The target was the BRCT domain of RAP1, a DNA-binding protein from Saccharomyces cerevisiae. The site lay mostly on loops, with small contributions from a helix and a strand, and the binder was an antibody Fv.

Target sequence: VSGPPLSNMKFYLNRDADAHDSLNDIDQLARLIRANGGEVLDSKPRESKENVFIVSPYNHTNLPTVTPTYIKACCQSNSLLNMENYLV

Starting design: VH: EVQLVQSGAEVKKPGESLKISCKGSGYTDTYMQIGWVRQMPGKGLEWMGYIYIGNGLTRYSEKFKVQVTISADKSISTAYLQWSSLKASDTAMYYCARVFSLDEDGKPESVWGQGTLVTVSS VL: DIVMTQTPLSLSVTPGQPASISCRSSQSFLDSYPIPKLHWYLQKPGQSPQLLIYEASNRFSGVPDRFSGSGSGTDFTLKISRVEAEDVGVYYCMQTLRAPYTFGQGTKVEIK

The two are predicted to dock like this:
């Protein structure tokens, strides 16, 4: 397997919906994503696209959403894990 | 306005395969997640799983994970629910639905198909 | 999985009288989320379910104001201030906090 585990993945961190829980956790996730090859999007994606995901513990949108735990698990294992059990 | 239109009623025998469909319309980019809900005769609603039509990712309720396959064809905005070998206990009404979501403006959305009655009997 | 438990499972109401349906979750909605993803649906005889109340307390578009929802944590309530004949059917609570999503068992409401 070549490259960092989140290579070619794009993530939107839903700051407006998740800010109540912790702003530091959101910034930490952004740094973790970037450090592991992923892209953090500046604006909410409008449509489902290949390799584009919302990161949130909650289902706030109609777009594919994975928990923050997915990001942490991929990085900890240094691999892109199957996301089925992390989909919200 | 989003609508979900399901394929027609089915009468099948045990052991046969079946694939039912749920076609979305309304041309909105909020039309991304479609769930399947089972209602056995005289019983309540059971969430089976969902699919993101745009990328094909699925999430199943554990009860249904090995019983059915959820799939989609994004080019025609259609989700499918499929059995490889039907059992009499699969007799039920099956709904496709966007059970609850918020659109881009934060407005609530709930859209249900009309249901597909599947009858499995000898 | 989050288990949703409704009480009562059946309710027979004189027209014009109030009705109250309880929904209890096996896990608190407060631990990790400020807005409860708890919704109420009505399934009238022969019809698909329809949304009544979303996020515990908000009425969906077109829903009469005799319907109200309340609750937090593990305990949620749907109230009908004056039951009408058109309110007959089965009421379900449902959580969409996280997959797998789950329904309560349903509460059948009938007119006496």
């Amino acid at each position: 397997v070549s490259g960092p585990p989140l290579s070619n993945m794009k993530f939107y961190l839903n700051r407006d919906a998740d800010a109540h829980d912790s702003l530091n956790d959101i910034d930490q996730l952004a740094r973790l994503i970037r450090a592991n090859g992923g892209e953090v999007l500046d604006s909410k994606p409008r449509e489902s696209k290949e390799n584009v995901f919302i990161v949130s513990p909650y289902n706030h949108t109609n777009l594919p959403t994975v928990t923050p735990t997915y990001i942490k698990a991929c990085c900890q294992s240094n691999s892109l894990l199957n996301m089925e059990n992390y989909l919200v | 306005e989003v609508q979900l239109v399901q394929s027609g009623a089915e009468v099948k025998k045990p052991g046969e395969s079946l694939k039912i469909s749920c076609k979305g319309s309304g041309y909105t980019d909020t039309y991304m997640q479609i769930g399947w809900v089972r209602q056995m005769p005289g019983k309540g609603l059971e969430w089976m799983g969902y699919i993101y039509i745009g990328n094909g990712l699925t999430r199943y309720s554990e009860k249904f994970k090995v019983q059915v396959t959820i799939s989609a064809d994004k080019s025609i905005s259609t989700a499918y629910l499929q059995w490889s070998s039907l059992k009499a206990s699969d007799t039920a009404m099956y709904y496709c639905a966007r059970v609850f979501s918020l659109d881009e403006d934060g407005k609530p959305e709930s859209v249900w198909g009309q249901g597909t009655l599947v009858t499995v009997s000898s | 999985d989050i288990v949703m438990t409704q009480t009562p499972l059946s309710l027979s109401v004189t027209p014009g009288q109030p009705a109250s349906i309880s929904c209890r979750s096996s896990q608190s909605f407060l631990d990790s989320y400020p807005i409860p993803k708890l919704h109420w649906y009505l399934q009238k005889p022969g019809q698909s379910p329809q949304l009544l109340i979303y996020e515990a307390s908000n009425r969906f578009s077109g829903v009469p104001d005799r319907f109200s929802g309340s609750g937090s944590g593990t305990d949620f309530t749907l109230k009908i201030s004056r039951v009408e004949a058109e309110d007959v059917g089965v009421y379900y609570c449902m959580q969409t906090l996280r997959a797998p999503y789950t329904f309560g068992q349903g509460t059948k409401v009938e007119i006496k």

All structures and changes in binding described here were computed, and none was measured. Binder residues are marked HC (heavy chain) or LC (light chain), and unmarked residues belong to the target. Numbering runs sequentially along each chain rather than following an antibody scheme.

In the starting model, CDR-H2 supplied much of the nonpolar contact, with HC Y52 against L63 and P64 and HC L57 against F53 and M83. HC R59 and HC K65 engaged E84, several heavy-chain residues gathered around N62, and the light chain reached Y58, N59 and V88. Each variant was made from the best design so far, called the baseline, and compared with it.

The first substitution was HC E109->Y, and predicted affinity for the target was maintained. The CDR-H3 glutamate had hydrogen-bonded to N62, whereas the tyrosine found no lasting partner. The binder shifted, gaining hydrogen bonds from CDR-H1 to the backbone of S48, K49 and E50, while HC R59 let go of E84. These changes may have cancelled out, and the glutamate was kept.

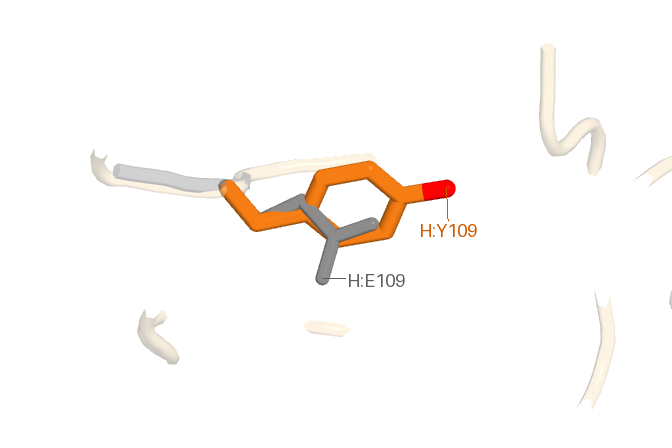
HC E109->Y is shown with the old binder laid onto the new pose, the old side chain gray and the new one orange; target residues, blue in the close-ups, were too distant to draw here. Dashes in these pictures mark polar contacts in a single prediction; only those that persist from model to model count as bonds in the text.

In terms of predicted binding, the HC F100->D variant was slightly improved. The phenylalanine in CDR-H3 had made no consistent contact, but the aspartate hydrogen-bonded to N59 and T61, and the backbone of HC L102 gained a bond to N62. A carboxylate accepts hydrogen bonds from amides and hydroxyls, which probably suited this polar loop better than a ring did. This variant became the baseline.

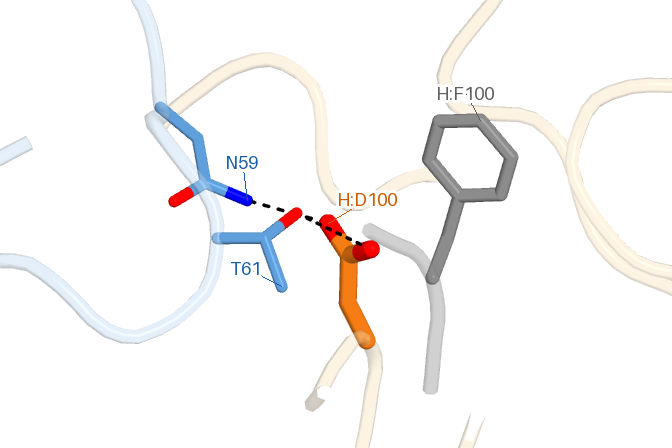
HC F100->D is shown with target residues N59 and T61.

The modelled effect of HC Y31->H was to leave target engagement comparable to the baseline. In CDR-H1, the tyrosine had rested against S48. Histidine kept that contact, extended it to K49 and E50, and hydrogen-bonded to the E50 backbone. Added contacts need not mean added affinity, perhaps because exposed polar groups must give up water to form them. The substitution was not kept.

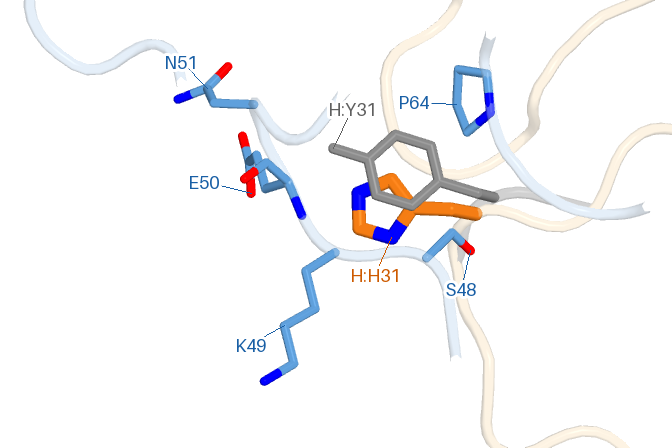
HC Y31->H is shown beside target residues S48, K49, E50, N51 and P64.

Versus the baseline, HC D29->S was predicted to bind worse. This CDR-H1 aspartate had no stable target contact in the baseline, and the serine only grazed E47. The binder moved, however: LC Y33 came off Y58, LC L30 settled against it, and HC S101 bonded to N62. The local contacts did not explain the decline, so the cause may have been indirect. The aspartate stayed.

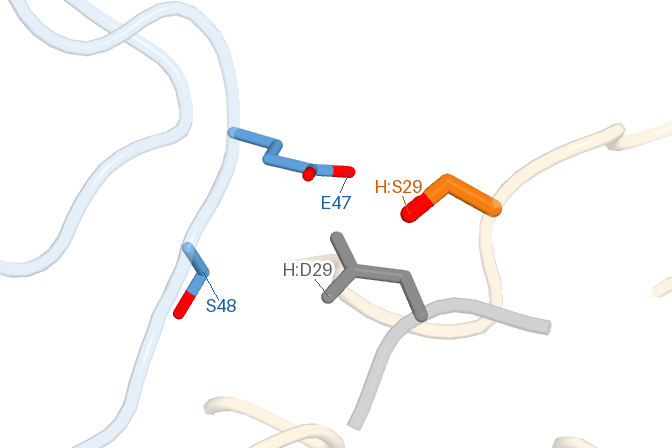
HC D29->S is shown with target residues E47 and S48.

When LC Y33->V was applied, binding was expected to persist about unchanged. Both the old and the new CDR-L1 side chains lay against Y58, and in the variant LC D31 also met Y58 while LC S32 met A17. A smaller nonpolar group thus seemed adequate here, but it offered no advantage and was not carried forward.

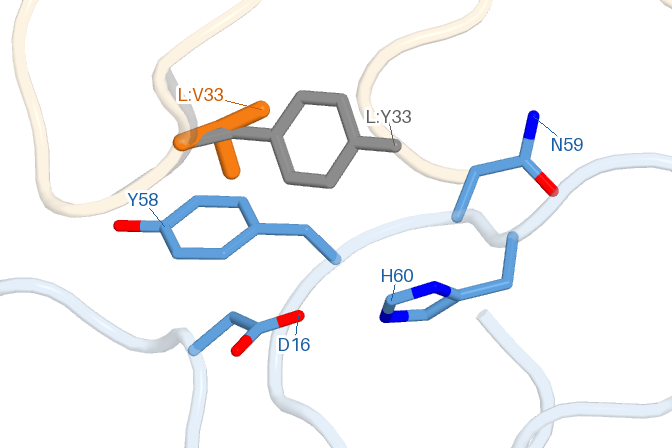
LC Y33->V is shown among target residues D16, Y58, N59 and H60.

Next came HC L57->Y, and predicted affinity worsened. The CDR-H2 leucine had sat on the hydrophobic pair F53 and M83. With tyrosine, the binder could not be placed reliably, so no new contacts could be read. One inference was that the larger, rigid ring fitted this patch poorly. The baseline kept its leucine.

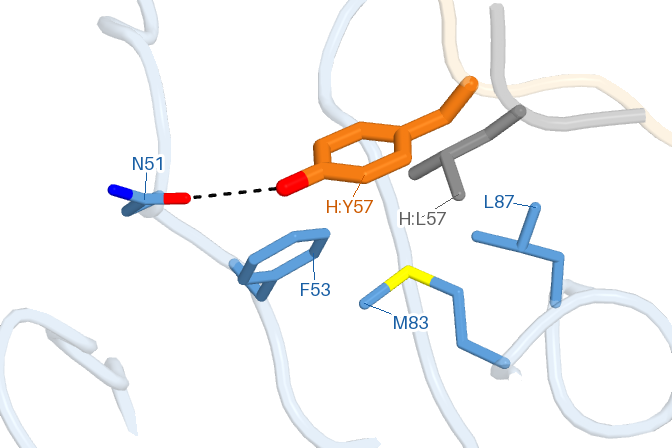
HC L57->Y is shown with target residues N51, F53, M83 and L87.

As for computed binding, the HC L57->I variant was severely impaired. The model gave no trustworthy arrangement to compare with leucine's packing on F53 and M83. Isoleucine matches leucine in size and is similarly hydrophobic, but it branches next to the backbone, which suggested that shape mattered here as well as nonpolar character. The variant was dropped.

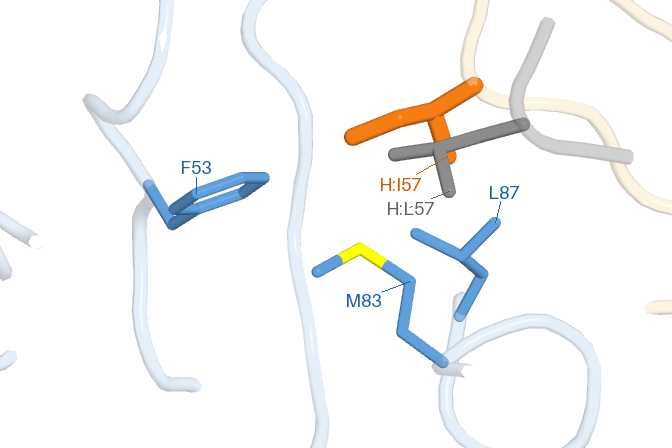
HC L57->I is shown beside target residues F53, M83 and L87.

The effect of LC I35->N was to improve predicted engagement relative to the baseline. Neither residue at this CDR-L1 position held a steady contact with the target, and the new interaction appeared on the other chain, a hydrogen bond from HC S101 to N62. The polar side chain may have altered how the loops settled, although the contacts did not establish a mechanism. The new baseline carried LC I35->N together with HC F100->D.

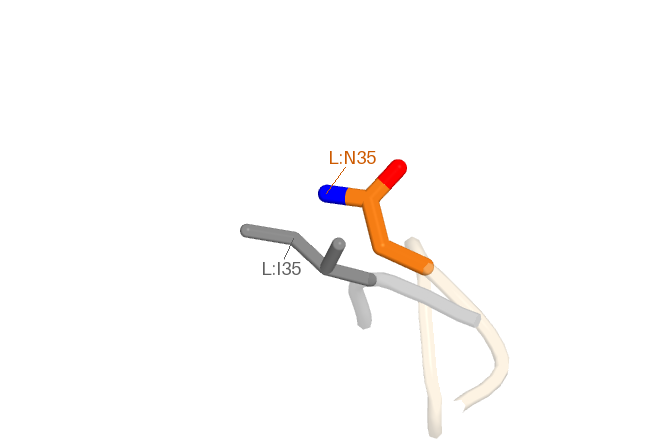
LC I35->N is shown with no target residue near enough to draw.

Against that baseline, HC L57->S was predicted to bind far worse. Leucine's contacts with F53 and M83 gave way to a complex too uncertain to interpret. Serine is small and polar and would be a poor cover for a hydrophobic patch. Taken with tyrosine and isoleucine, it suggested that the position needed both the nonpolar bulk and the particular shape of leucine, which was retained.

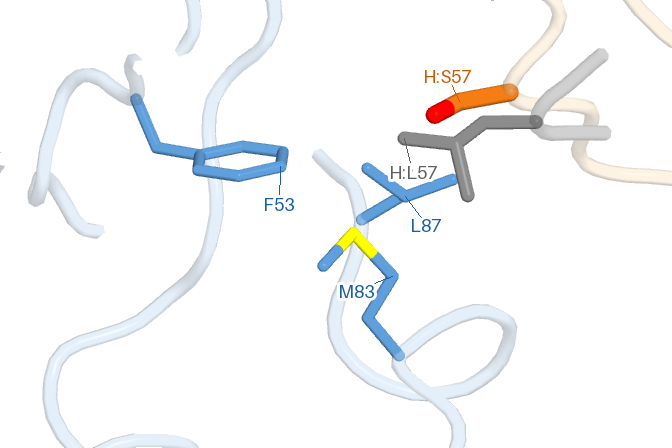
HC L57->S is shown with target residues F53, M83 and L87.

With HC Y31->F in place, binding was expected to stay about the same. The tyrosine had by then been touching S48 and K49 and hydrogen-bonding to the E50 backbone. Phenylalanine, which lacks the hydroxyl, lost that bond and lay against S48, L63 and P64. Since histidine had also been tolerated, the position appeared to accept different aromatic rings, each finding its own partners. The baseline did not change.

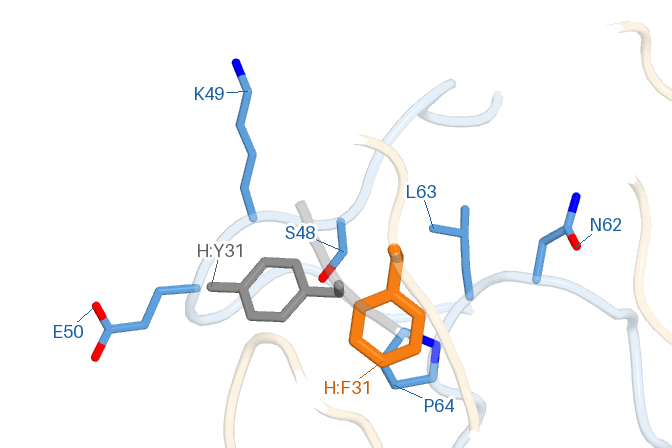
HC Y31->F is shown among target residues S48, K49, E50, N62, L63 and P64.

The next substitution was HC V99->Y, and computed affinity improved. Neither the valine nor the tyrosine in CDR-H3 engaged the target steadily. Elsewhere, HC R59 gained a hydrogen bond to the E84 backbone, LC Y101 gained one to N59, and LC R98 came against V88. The larger side chain may have braced neighbouring loops in a useful position, but this was only an inference. It joined the two earlier substitutions in the baseline.

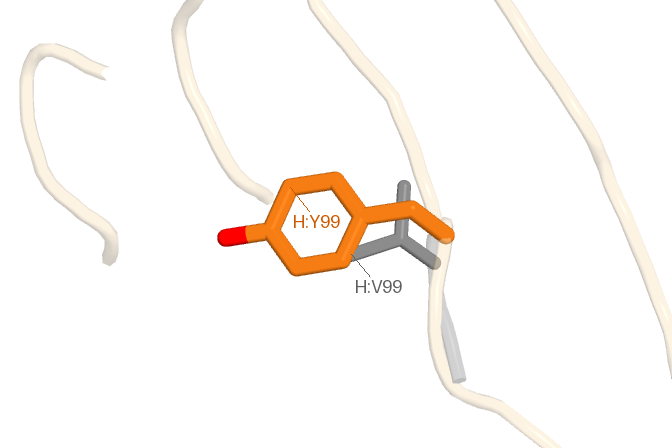
HC V99->Y is shown without target residues, as none lay close enough.

In modelled binding, the LC D31->H variant was essentially unchanged. The CDR-L1 aspartate had lacked a regular partner, whereas histidine leaned on H20 and Y58 and hydrogen-bonded to the H20 backbone. The heavy chain gained hydrogen bonds too, but HC L57 lost its contact with M83, which may have offset the gains. The substitution was set aside.

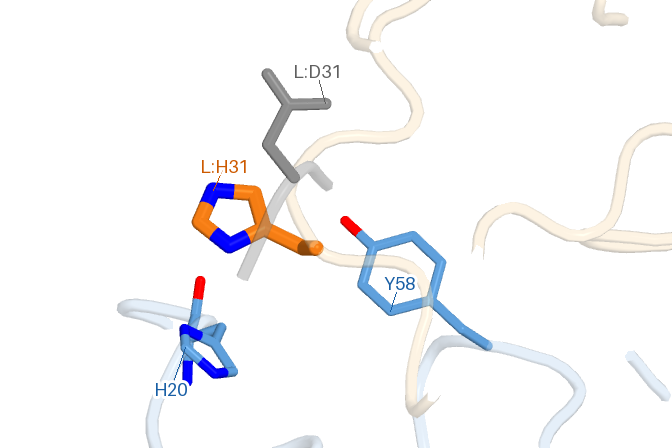
LC D31->H is shown with target residues H20 and Y58, the old binder laid onto the new pose.

The effect of HC Y52->F was to reduce predicted engagement relative to the baseline. Both CDR-H2 rings lay on L63 and P64, so local packing did not explain the difference. Farther off, some new contacts formed, but the salt bridge from HC K65 to E84 disappeared, as did the packing of HC R59 on N85 and LC R98 on V88. The hydroxyl may have helped orient the loop, and the tyrosine was kept.

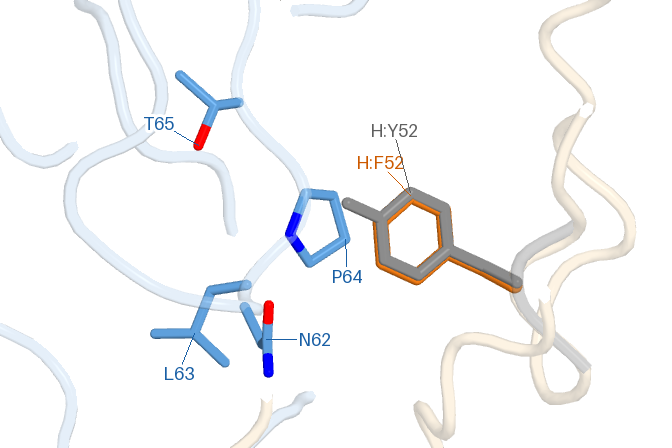
HC Y52->F is shown beside target residues N62, L63, P64 and T65.

Compared with the baseline, LC Y33->E was computed to bind worse. The tyrosine had only brushed D16 and Y58, and the glutamate made no persistent contact. LC R98 also left V88, and LC Y101 lost its bond to N59. Because valine had been tolerated on an earlier baseline, a negative charge near the acidic D16 and D18 was a likelier cause than loss of the ring. The variant was discarded.

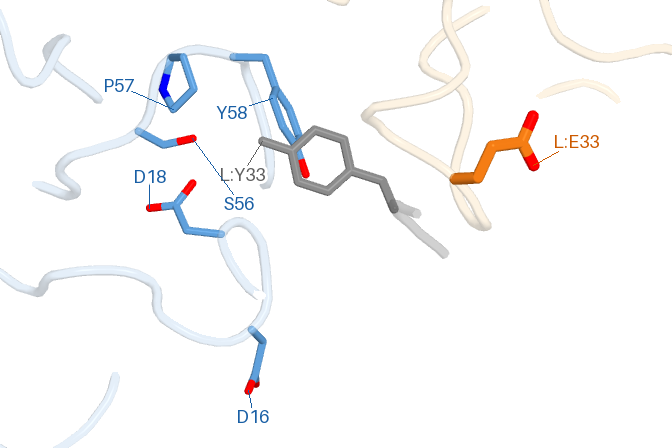
LC Y33->E is shown with target residues D16, D18, S56, P57 and Y58.

When HC D29->N was introduced, binding was expected to hold roughly level. The aspartate had lightly touched S48, and the asparagine skimmed E47 and N62. HC Y31 gained a hydrogen bond to E50, while the HC K65 salt bridge was lost. Read alongside the serine variant, this hinted that an aspartate-like shape mattered more than charge, though the baselines differed. The aspartate remained.

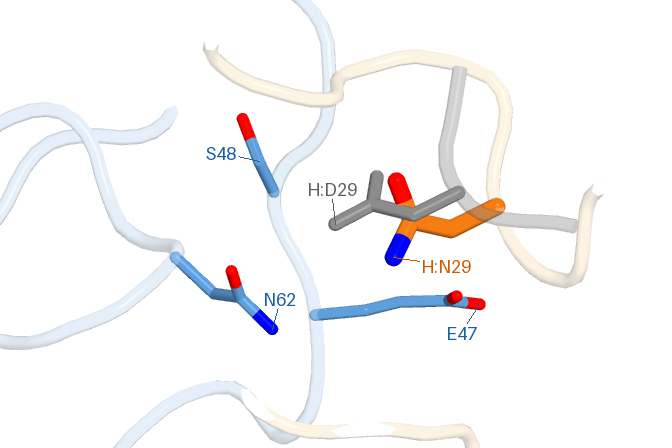
HC D29->N is shown beside target residues E47, S48 and N62.

Another variant carried LC T96->N, and predicted affinity was maintained. Both residues at this CDR-L3 position hydrogen-bonded to N59 through their backbone, which plausibly made the side chain exchangeable. Elsewhere, HC Y50 gained packing on V88, HC L57 traded M83 for L87, and bonds to E84 were lost. The threonine was kept.

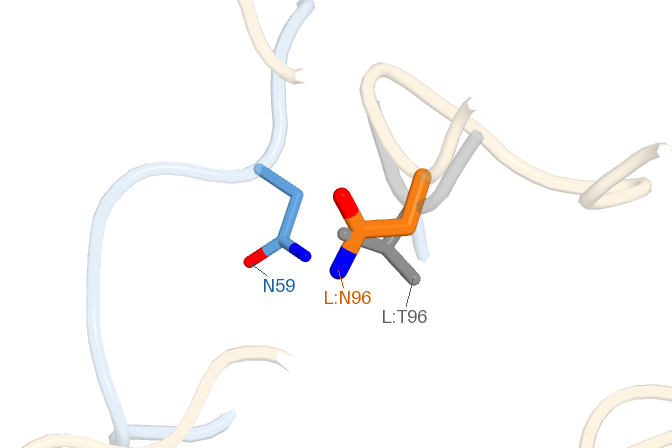
LC T96->N is shown with target residue N59.

The best design overall combined HC V99->Y, HC F100->D and LC I35->N. It was predicted to bind far better than the starting design, with moderate confidence in the modelled interface.

Final design: VH: EVQLVQSGAEVKKPGESLKISCKGSGYTDTYMQIGWVRQMPGKGLEWMGYIYIGNGLTRYSEKFKVQVTISADKSISTAYLQWSSLKASDTAMYYCARYDSLDEDGKPESVWGQGTLVTVSS VL: DIVMTQTPLSLSVTPGQPASISCRSSQSFLDSYPNPKLHWYLQKPGQSPQLLIYEASNRFSGVPDRFSGSGSGTDFTLKISRVEAEDVGVYYCMQTLRAPYTFGQGTKVEIK

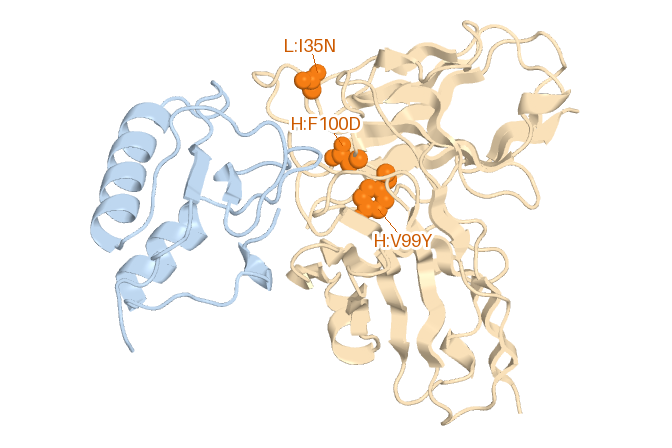
The whole final complex is shown with the target pale blue, the binder pale orange, and the side chains from HC V99->Y, HC F100->D and LC I35->N as orange spheres.

For this target, the predictions favored closely fitted nonpolar contacts beside a network of hydrogen bonds. They preferred leucine at HC 57 against F53 and M83, and tyrosine at HC 52 against L63 and P64. The polar loop from N59 to N62 suited a short hydrogen-bond acceptor, HC D100, supported by backbone bonds from HC L102, LC T96 and LC L97. In the final model, HC R59 and HC K65 engaged the helix around E84, while HC Y50, LC R98 and LC Y101 surrounded V88, although none of these five was varied. Away from direct contact, tyrosine at HC 99 and asparagine at LC 35 were favored.

There was latitude for other aromatic rings at HC 31, valine at LC 33 and asparagine at HC 29. The predictions argued against a bulky aromatic, beta-branched or small polar residue at HC 57, against removing the hydroxyl of HC Y52, against shortening HC D29 to serine, and against a negative charge at LC 33.